# Mutating a minibinder against a cyclic nucleotide-binding domain protein

The target is a bacterial cyclic nucleotide-binding domain-containing protein.

Target sequence: MDVSRLREIYLFKNLSERVLGEVAALAYTEEFNRGEKIVSEGEAGDKFYLILSGEVRISKTIVGIGEEALAILKPGNYFGEMALLDDESTRSADATADKRCTLSVITRRDLEQLLSQNKDLAYELLWSFVRTLSSRLRETNAKMTFLAAAGKFDR

Starting binder sequence: MIEFFFEVQLDLLKFVLSFLRYLSPDGQRQIRARLREFINEFYEFAKSGSMSEEEFEEFDEVFDEDFFKALDAVEEEEDDDDDDDDD

Backbone model:
Amino acid sequence: MDVSRLREIYLFKNLSERVLGEVAALAYTEEFNRGEKIVSEGEAGDKFYLILSGEVRISKTIVGIGEEALAILKPGNYFGEMALLDDESTRSADATADKRCTLSVITRRDLEQLLSQNKDLAYELLWSFVRTLSSRLRETNAKMTFLAAAGKFDR
Amino acid sequence: MIEFFFEVQLDLLKFVLSFLRYLSPDGQRQIRARLREFINEFYEFAKSGSMSEEEFEEFDEVFDEDFFKALDAVEEEEDDDDDDDDD
């Protein structure tokens, strides 16, 4: 049911319907109202979050200055992936709902279990992540080349 | 902004590396080759002069000889027990 919404997530856009269906079976929904904190810097966590709707503000608190925004994440993006590495990882920043958000959630344990059960599924999932890395870098590089050609980088 | 994008890419890279052990030997080899291509593309981005000095120092500290040794070693940590494929 959420399969079509999960395909809007950049990490999953190239997954087969079968693999996406298995990911969707792991995922569950959490909703946050504007201003609610989703994760707190320094806290342990085990949830990987995928933004289906709304916007999420990533920030850090700097002593003497206060909260500093690092990014605004829009639908199709994700955060909290470091929680998937191990239970000892702590959140590197706060994530706050900047608008009412609907998030898809995958826990570390559920993902590891899925990956351990089917090597072909694991390959397809990780290959999609690598494609996302390359796509993001090429988009950033193209944008910087365009700005340089327009004379925007002369400092 | 570029600093945040750099950190996001690095986190996803570490994520992929940490889960390579779940892949077959051929799958690990293919992913590792693609990761090396990504890293080379990232170095080309850094050489273009678009990266700040602070960003470059972070990048250079992460992708040192020890990192590349770990990237190569992932190929050797495979589980090649055929019975595990049928679970």
């Amino acid at each position: 049911m959420d399969v079509s919404r999960l395909r809007e997530i950049y990490l999953f856009k190239n997954l087969s319907e079968r693999v996406l269906g298995e990911v969707a079976a792991l995922a569950y929904t959490e909703e946050f109202n504007r201003g609610e904190k989703i994760v707190s810097e320094g806290e342990a966590g085990d949830k990987f979050y995928l933004i289906l709707s709304g916007e999420v503000r990533i920030s850090k608190t700097i002593v003497g200055i206060g909260e500093e925004a690092l990014a605004i994440l829009k639908p199709g993006n994700y955060f909290g992936e470091m929680a998937l590495l191990d239970d000892e990882s702590t959140r590197s920043a706060d994530a706050t709902a900047d608008k009412r958000c609907t998030l898809s959630v995958i826990t570390r344990r559920d993902l590891e279990q899925l990956l351990s059960q089917n090597k072909d599924l694991a390959y397809e999932l990780l290959w999609s992540f690598v494609r996302t890395l390359s796509s993001r870098l090429r988009e950033t590089n193209a944008k910087m080349t365009f700005l340089a050609a327009a004379g925007k980088f002369d400092r | 902004m570029i600093e945040f994008f750099f950190e996001v890419q690095l986190d996803l890279l570490k994520f992929v590396l940490s889960f390579l052990r779940y892949l077959s030997p051929d799958g690990q080899r293919q992913i590792r080759a693609r990761l090396r291509e990504f890293i080379n593309e990232f170095y080309e981005f850094a050489k273009s002069g678009s990266m700040s000095e602070e960003e470059f120092e972070e990048f250079d500290e992460v992708f040192d000889e020890d990192f590349f040794k770990a990237l190569d070693a992932v190929e050797e940590e495979e589980d090649d027990d055929d019975d595990d494929d049928d679970d």

Every structure and binding outcome here comes from computation rather than experiment.

## 1. Position 22

With aspartate in place of Tyr22, the binder's predicted binding drops sharply. Tyr22, on the binder's first helix, lies against target Leu115 and Ser116, whereas the variant cannot be placed reliably on the target. A short, charged side chain is probably a poor substitute for a ring covering a leucine. The starting design remains the parent sequence.

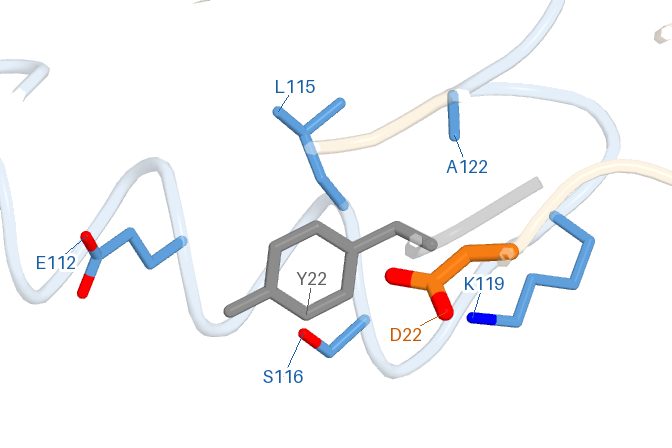
Aspartate (orange) in place of binder Tyr22 (gray), with target Glu112, Leu115, Ser116 and Lys119 in blue. In every panel, a dashed line is a polar contact in that particular model; some don't hold up in repeat predictions, and the text doesn't count them.

## 2. Positions 18 and 19

If the binder takes lysine in place of Ser18 and serine in place of Phe19, the complex is predicted to form more readily. Ser18 only grazes target Leu85, while Lys18 packs against it, hydrogen-bonds to the backbones of target Leu84 and Leu85, and forms a salt bridge with target Glu112. Ser19 keeps the phenylalanine's contact with target Leu126 but gives up Glu112 and Leu115.

The lysine's bonds plausibly outweigh its closeness to the positive target Arg108, though neither mutation is tested alone. Both enter the parent sequence.

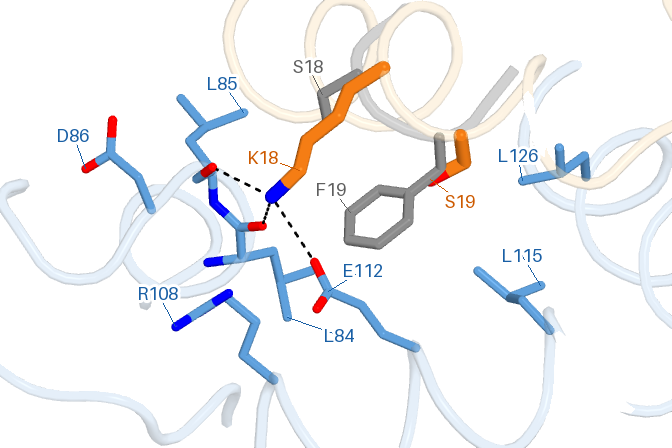
Lysine and serine in place of binder Ser18 and Phe19, with target Leu84, Leu85, Arg108, Glu112 and Leu126.

## 3. Positions 9 and 50

The binder with tyrosine in place of Gln9 and glycine in place of Ser50 is modelled to grip the target about as tightly as the parent sequence. Tyr9, on the first helix, trades a hydrogen bond to the backbone of target Leu137 for bonds to Thr140 and the Arg136 backbone, and loses contact with Leu133. Binder loop position 50 stays marginal. Gains and losses may cancel, and neither mutation is kept.

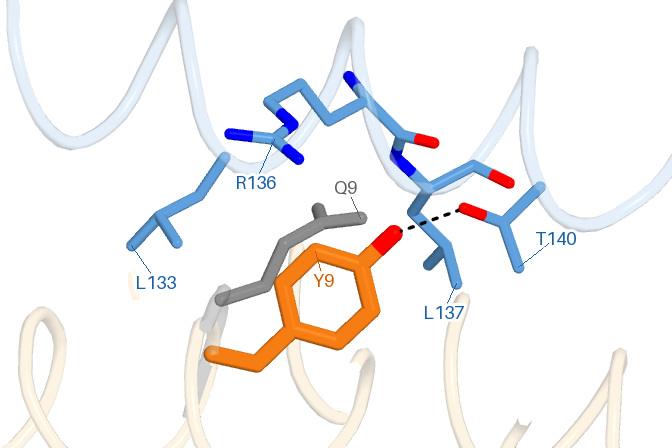
Tyrosine in place of binder Gln9, with target Leu133, Arg136, Leu137 and Thr140.

## 4. Positions 20 and 30

For the binder carrying glutamate in place of Leu20 and tyrosine in place of Gln30, predicted association is on par with the parent sequence. Either residue at position 20 only brushes target Leu126. On the second helix, Tyr30 still rests on target Tyr123 but lacks the glutamine's hydrogen bond, which suggests that bond is dispensable. The parent sequence stands.

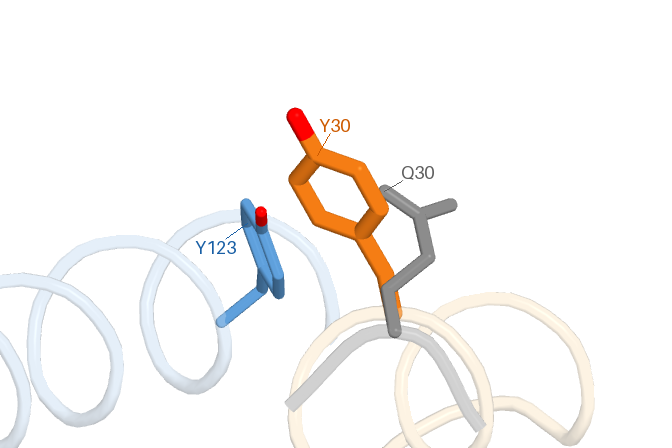
Tyrosine in place of binder Gln30, with target Tyr123.

## 5. Position 16

The variant with leucine in place of Val16 is likely to bind about as well as the parent sequence. The longer side chain adds target Leu126 and Val130 to the existing contact with Phe129. Nearby contacts shift: binder Phe15 gains target Leu126, while binder Asp11 and Leu12 lose target Glu81 and Tyr78, respectively. The extra bulk seems only to redistribute packing, and Val16 stays.

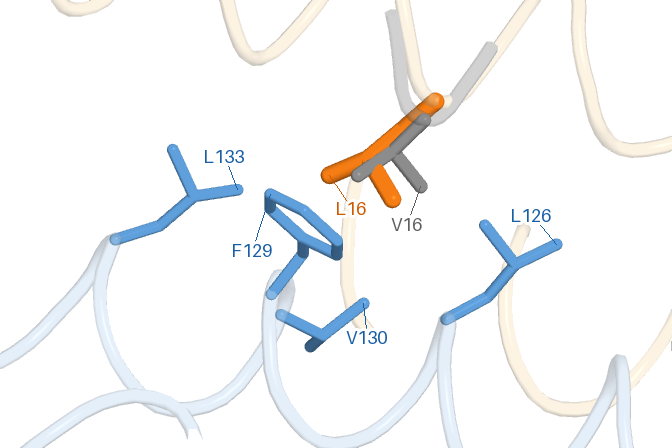
Leucine in place of binder Val16, with target Leu126, Phe129, Val130 and Leu133.

## 6. Positions 12 and 23

Tryptophan in place of both Leu12 and Leu23 produces much weaker predicted binding. In the parent sequence, Leu12 fits against target Tyr78, Phe129 and Leu133, and the loop residue Leu23 against target Ala122, Tyr123 and Leu126. No dependable bound arrangement emerges for the variant. Tryptophan is also hydrophobic, so crowding at one or both sites is the likelier cause. Both leucines stay.

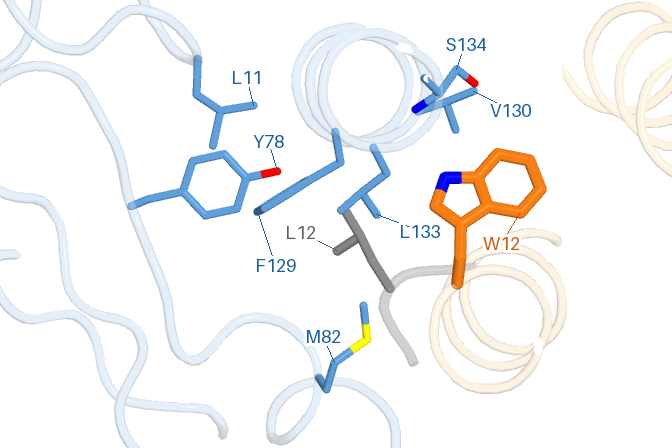
Tryptophan in place of binder Leu12, with target Leu11, Tyr78, Met82, Phe129 and Leu133.

## 7. Positions 31, 41 and 45

If the second helix receives valine in place of Ile31, aspartate in place of Glu41 and valine in place of Phe45, binding is expected to stay roughly flat. Val31 keeps target Tyr123 but loses Trp127, and Asp41 lacks the salt bridge to target Arg138. Val45 touches target Leu137 as well as Asn141. This helix appears to tolerate some trimming, but the variant is not carried forward.

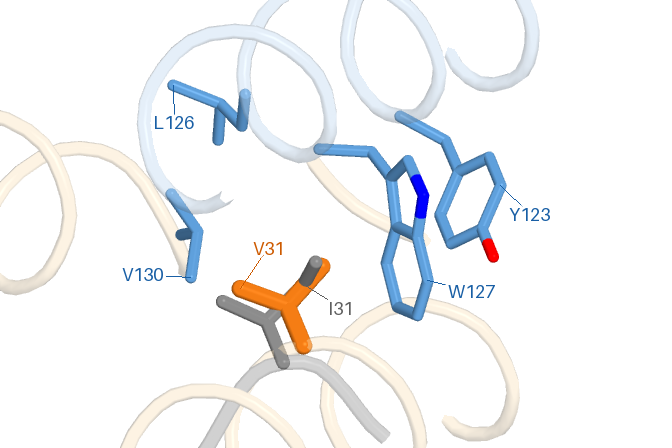
Valine in place of binder Ile31, with target Tyr123, Leu126, Trp127 and Val130.

## 8. Position 8

With glutamine in place of binder Val8, the complex is computed to form more readily. Both residues pack from the first helix against target Tyr78 and Glu81, but glutamine adds a hydrogen bond to the Tyr78 backbone. Its longer, amide-tipped side chain can engage a polar group that valine cannot, which probably explains the gain from this lone mutation. Gln8 joins the parent sequence.

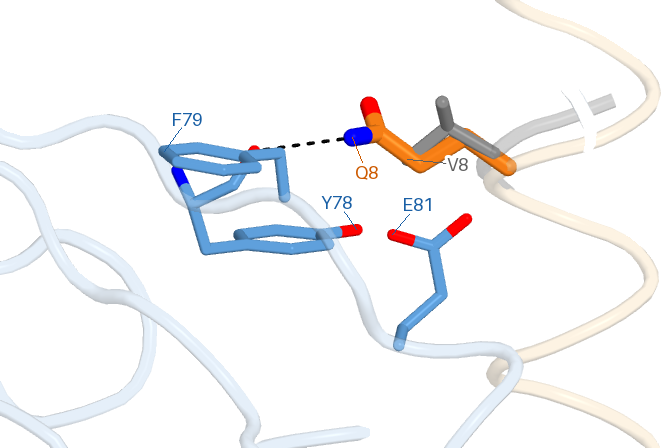
Glutamine in place of binder Val8, with target Tyr78, Phe79 and Glu81.

## 9. Positions 5 and 50

The binder with tyrosine in place of Phe5 and methionine in place of Ser50 is predicted to hold the target about as tightly as the parent sequence. The ring at position 5 moves from target Arg136 to the strand residues Ala71 and Leu73. Met50 keeps target Met144 and adds Thr145. The rearranged packing brings no evident advantage, and both mutations are dropped.

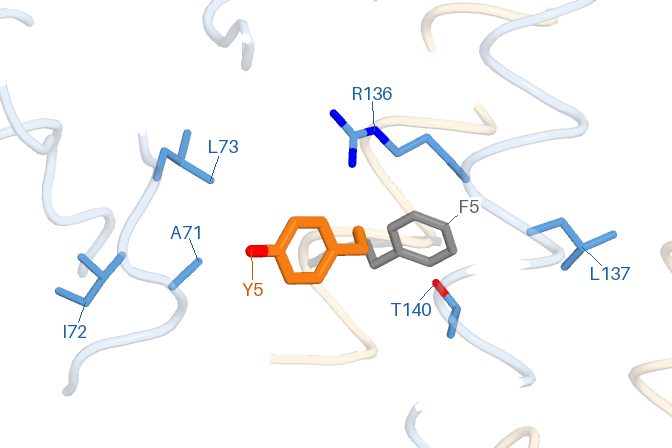
Tyrosine in place of binder Phe5, with target Ala71, Leu73 and Arg136.

## 10. Positions 23 and 34

For the binder carrying arginine in place of Leu23 and leucine in place of Arg34, modelled association is strongly disfavored relative to the parent sequence. Leu23 normally sits against target Ala122, Tyr123 and Leu126, and Arg34 against target Trp127, but the variant finds no convincing placement. Putting a charge into the leucine's largely nonpolar site is a plausible cause, although losing Arg34 may also matter. Neither mutation is retained.

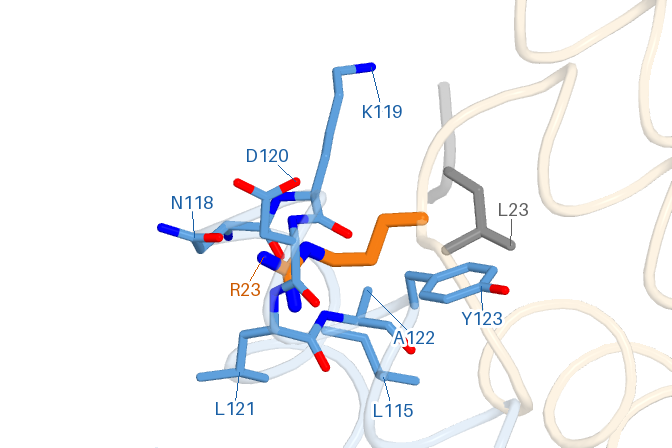
Arginine in place of binder Leu23, overlaid on the parent sequence's pose, with target Leu115, Lys119, Ala122 and Tyr123.

## 11. Positions 2, 15 and 41

The variant with valine in place of Ile2, isoleucine in place of Phe15 and valine in place of Glu41 is expected to bind about as well as the parent sequence. Val2 lets go of target Thr140 and Met144. Ile15 keeps target Leu84 but exchanges Leu111, Leu115 and Phe129 for Glu81 and Leu85. Val41 rests on target Leu137, with no salt bridge to Arg138. New packing by binder Leu12 and Val16 may offset the losses. The parent sequence is unchanged.

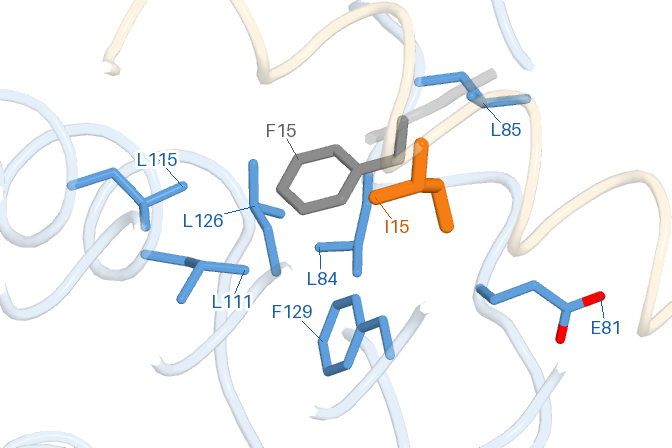
Isoleucine in place of binder Phe15, with target Glu81, Leu84, Leu85, Leu111, Leu115 and Phe129.

## 12. Positions 1, 9 and 45

Serine in place of Met1, tyrosine in place of Gln9 and valine in place of Phe45 together produce tighter predicted binding. Ser1 loses packing on target Leu70 but preserves the hydrogen bond between their backbones. Tyr9 again bonds to target Thr140 and the Arg136 backbone, this time without leaving Leu133. Val45 keeps target Asn141 and releases Leu137 and Met144, while binder Phe6 picks up that methionine.

Tyr9 and Val45 each appear in an earlier neutral variant, so the gain may depend on their combination, on Ser1 or on the Gln8 background. All three mutations enter the parent sequence.

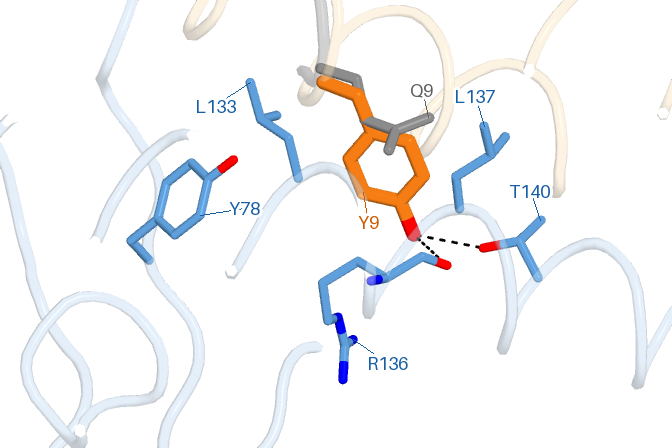
Tyrosine in place of binder Gln9, with target Tyr78, Leu133, Arg136, Leu137 and Thr140.

## 13. Positions 9, 41 and 45

If the binder receives arginine in place of Tyr9, aspartate in place of Glu41 and alanine in place of Val45, predicted binding goes down. Arg9 keeps the tyrosine's hydrogen bonds, but loses target Leu137 and brings positive charge close to Arg136. Asp41 holds the salt bridge to target Arg138 but also leaves Leu137, and Ala45 scarcely reaches target Asn141. Binder Phe6 loses target Leu137, Thr140 and Met144. Repulsion and thinner packing could both contribute, and the variant is set aside.

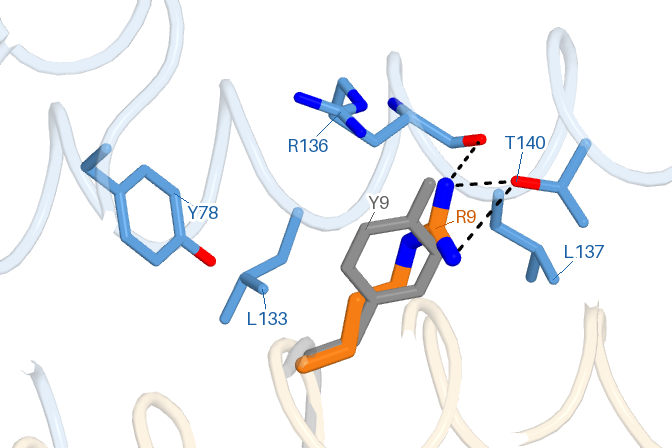
Arginine in place of binder Tyr9, with target Leu133, Arg136, Leu137 and Thr140.

## 14. Positions 31 and 48

With valine in place of Ile31 and asparagine in place of Ser48 on the binder's second helix, the complex is expected to form about as readily as with the parent sequence. Val31 retains target Tyr123 while losing Leu126 and Trp127, again suggesting tolerance for a smaller residue. Position 48 goes from skimming target Asn141 to having no persistent contact. Neither mutation is kept.

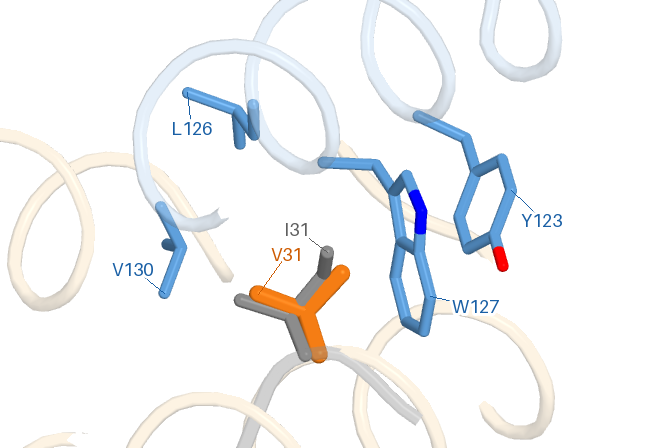
Valine in place of binder Ile31, with target Tyr123, Leu126, Trp127 and Val130.

## 15. Positions 8, 22 and 45

The binder with histidine in place of Gln8, valine in place of Tyr22 and leucine in place of Val45 is modelled to grip the target less tightly. His8 maintains hydrogen bonding to target Tyr78 and adds a bond to Glu81, and Leu45 still meets target Asn141. Val22, however, hardly reaches target Leu115 and Ser116. Binder Phe4 and Ser50 also lose target Leu73 and Met144, respectively. Removing the Tyr22 ring is a likely cause, consistent with variant 1, though it is not isolated here. The parent sequence stands.

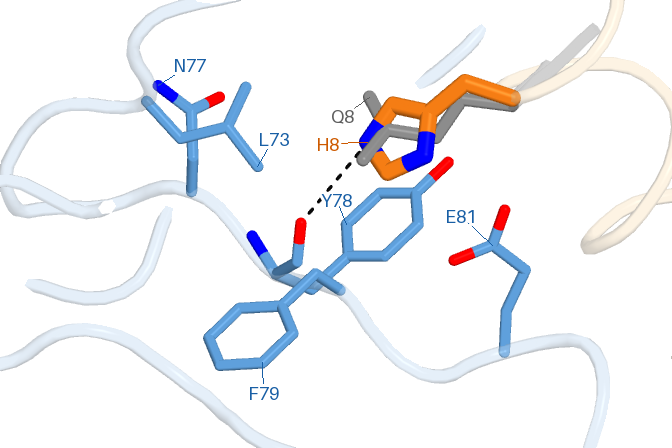
Histidine in place of binder Gln8, with target Leu73, Tyr78 and Glu81.

## The final design and what the target favors

Variant 12 is the best design, with far stronger predicted binding than the start and a confidently modelled interface. It differs from the start by Ser1, Gln8, Tyr9, Lys18, Ser19 and Val45.

Final binder sequence: SIEFFFEQYLDLLKFVLKSLRYLSPDGQRQIRARLREFINEFYEVAKSGSMSEEEFEEFDEVFDEDFFKALDAVEEEEDDDDDDDDD

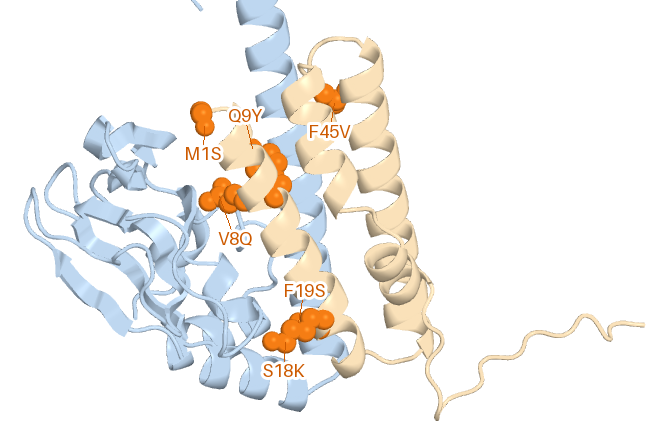
The final complex, with the target pale blue, the binder pale orange and the side chains that differ from the start as orange spheres.

The predictions favor a hydrophobic face along the target helix that bears Tyr123, Leu126, Phe129, Leu133 and Leu137. On the binder, this means leucine-sized residues at 12 and 23, valine or leucine at 16, and a nonpolar residue at 15, with a tyrosine at 22 covering target Leu115. Binder Leu35, Phe38 and Phe42 extend this face but are untested.

Around that core, the predictions favor polar side chains long enough to reach the target backbone. Binder Gln8 has the clearest support, while Lys18 beside Ser19, and Tyr9, belong to favorable combinations. Binder positions 20, 30, 31, 48 and 50 appear more forgiving.

The changes to avoid, by these predictions, are a short side chain at 22 and, less certainly because they come in groups, tryptophan at 12 or 23, arginine at 23 with leucine at 34, and a positive residue at 9 beside target Arg136 combined with trimming at 41 and 45.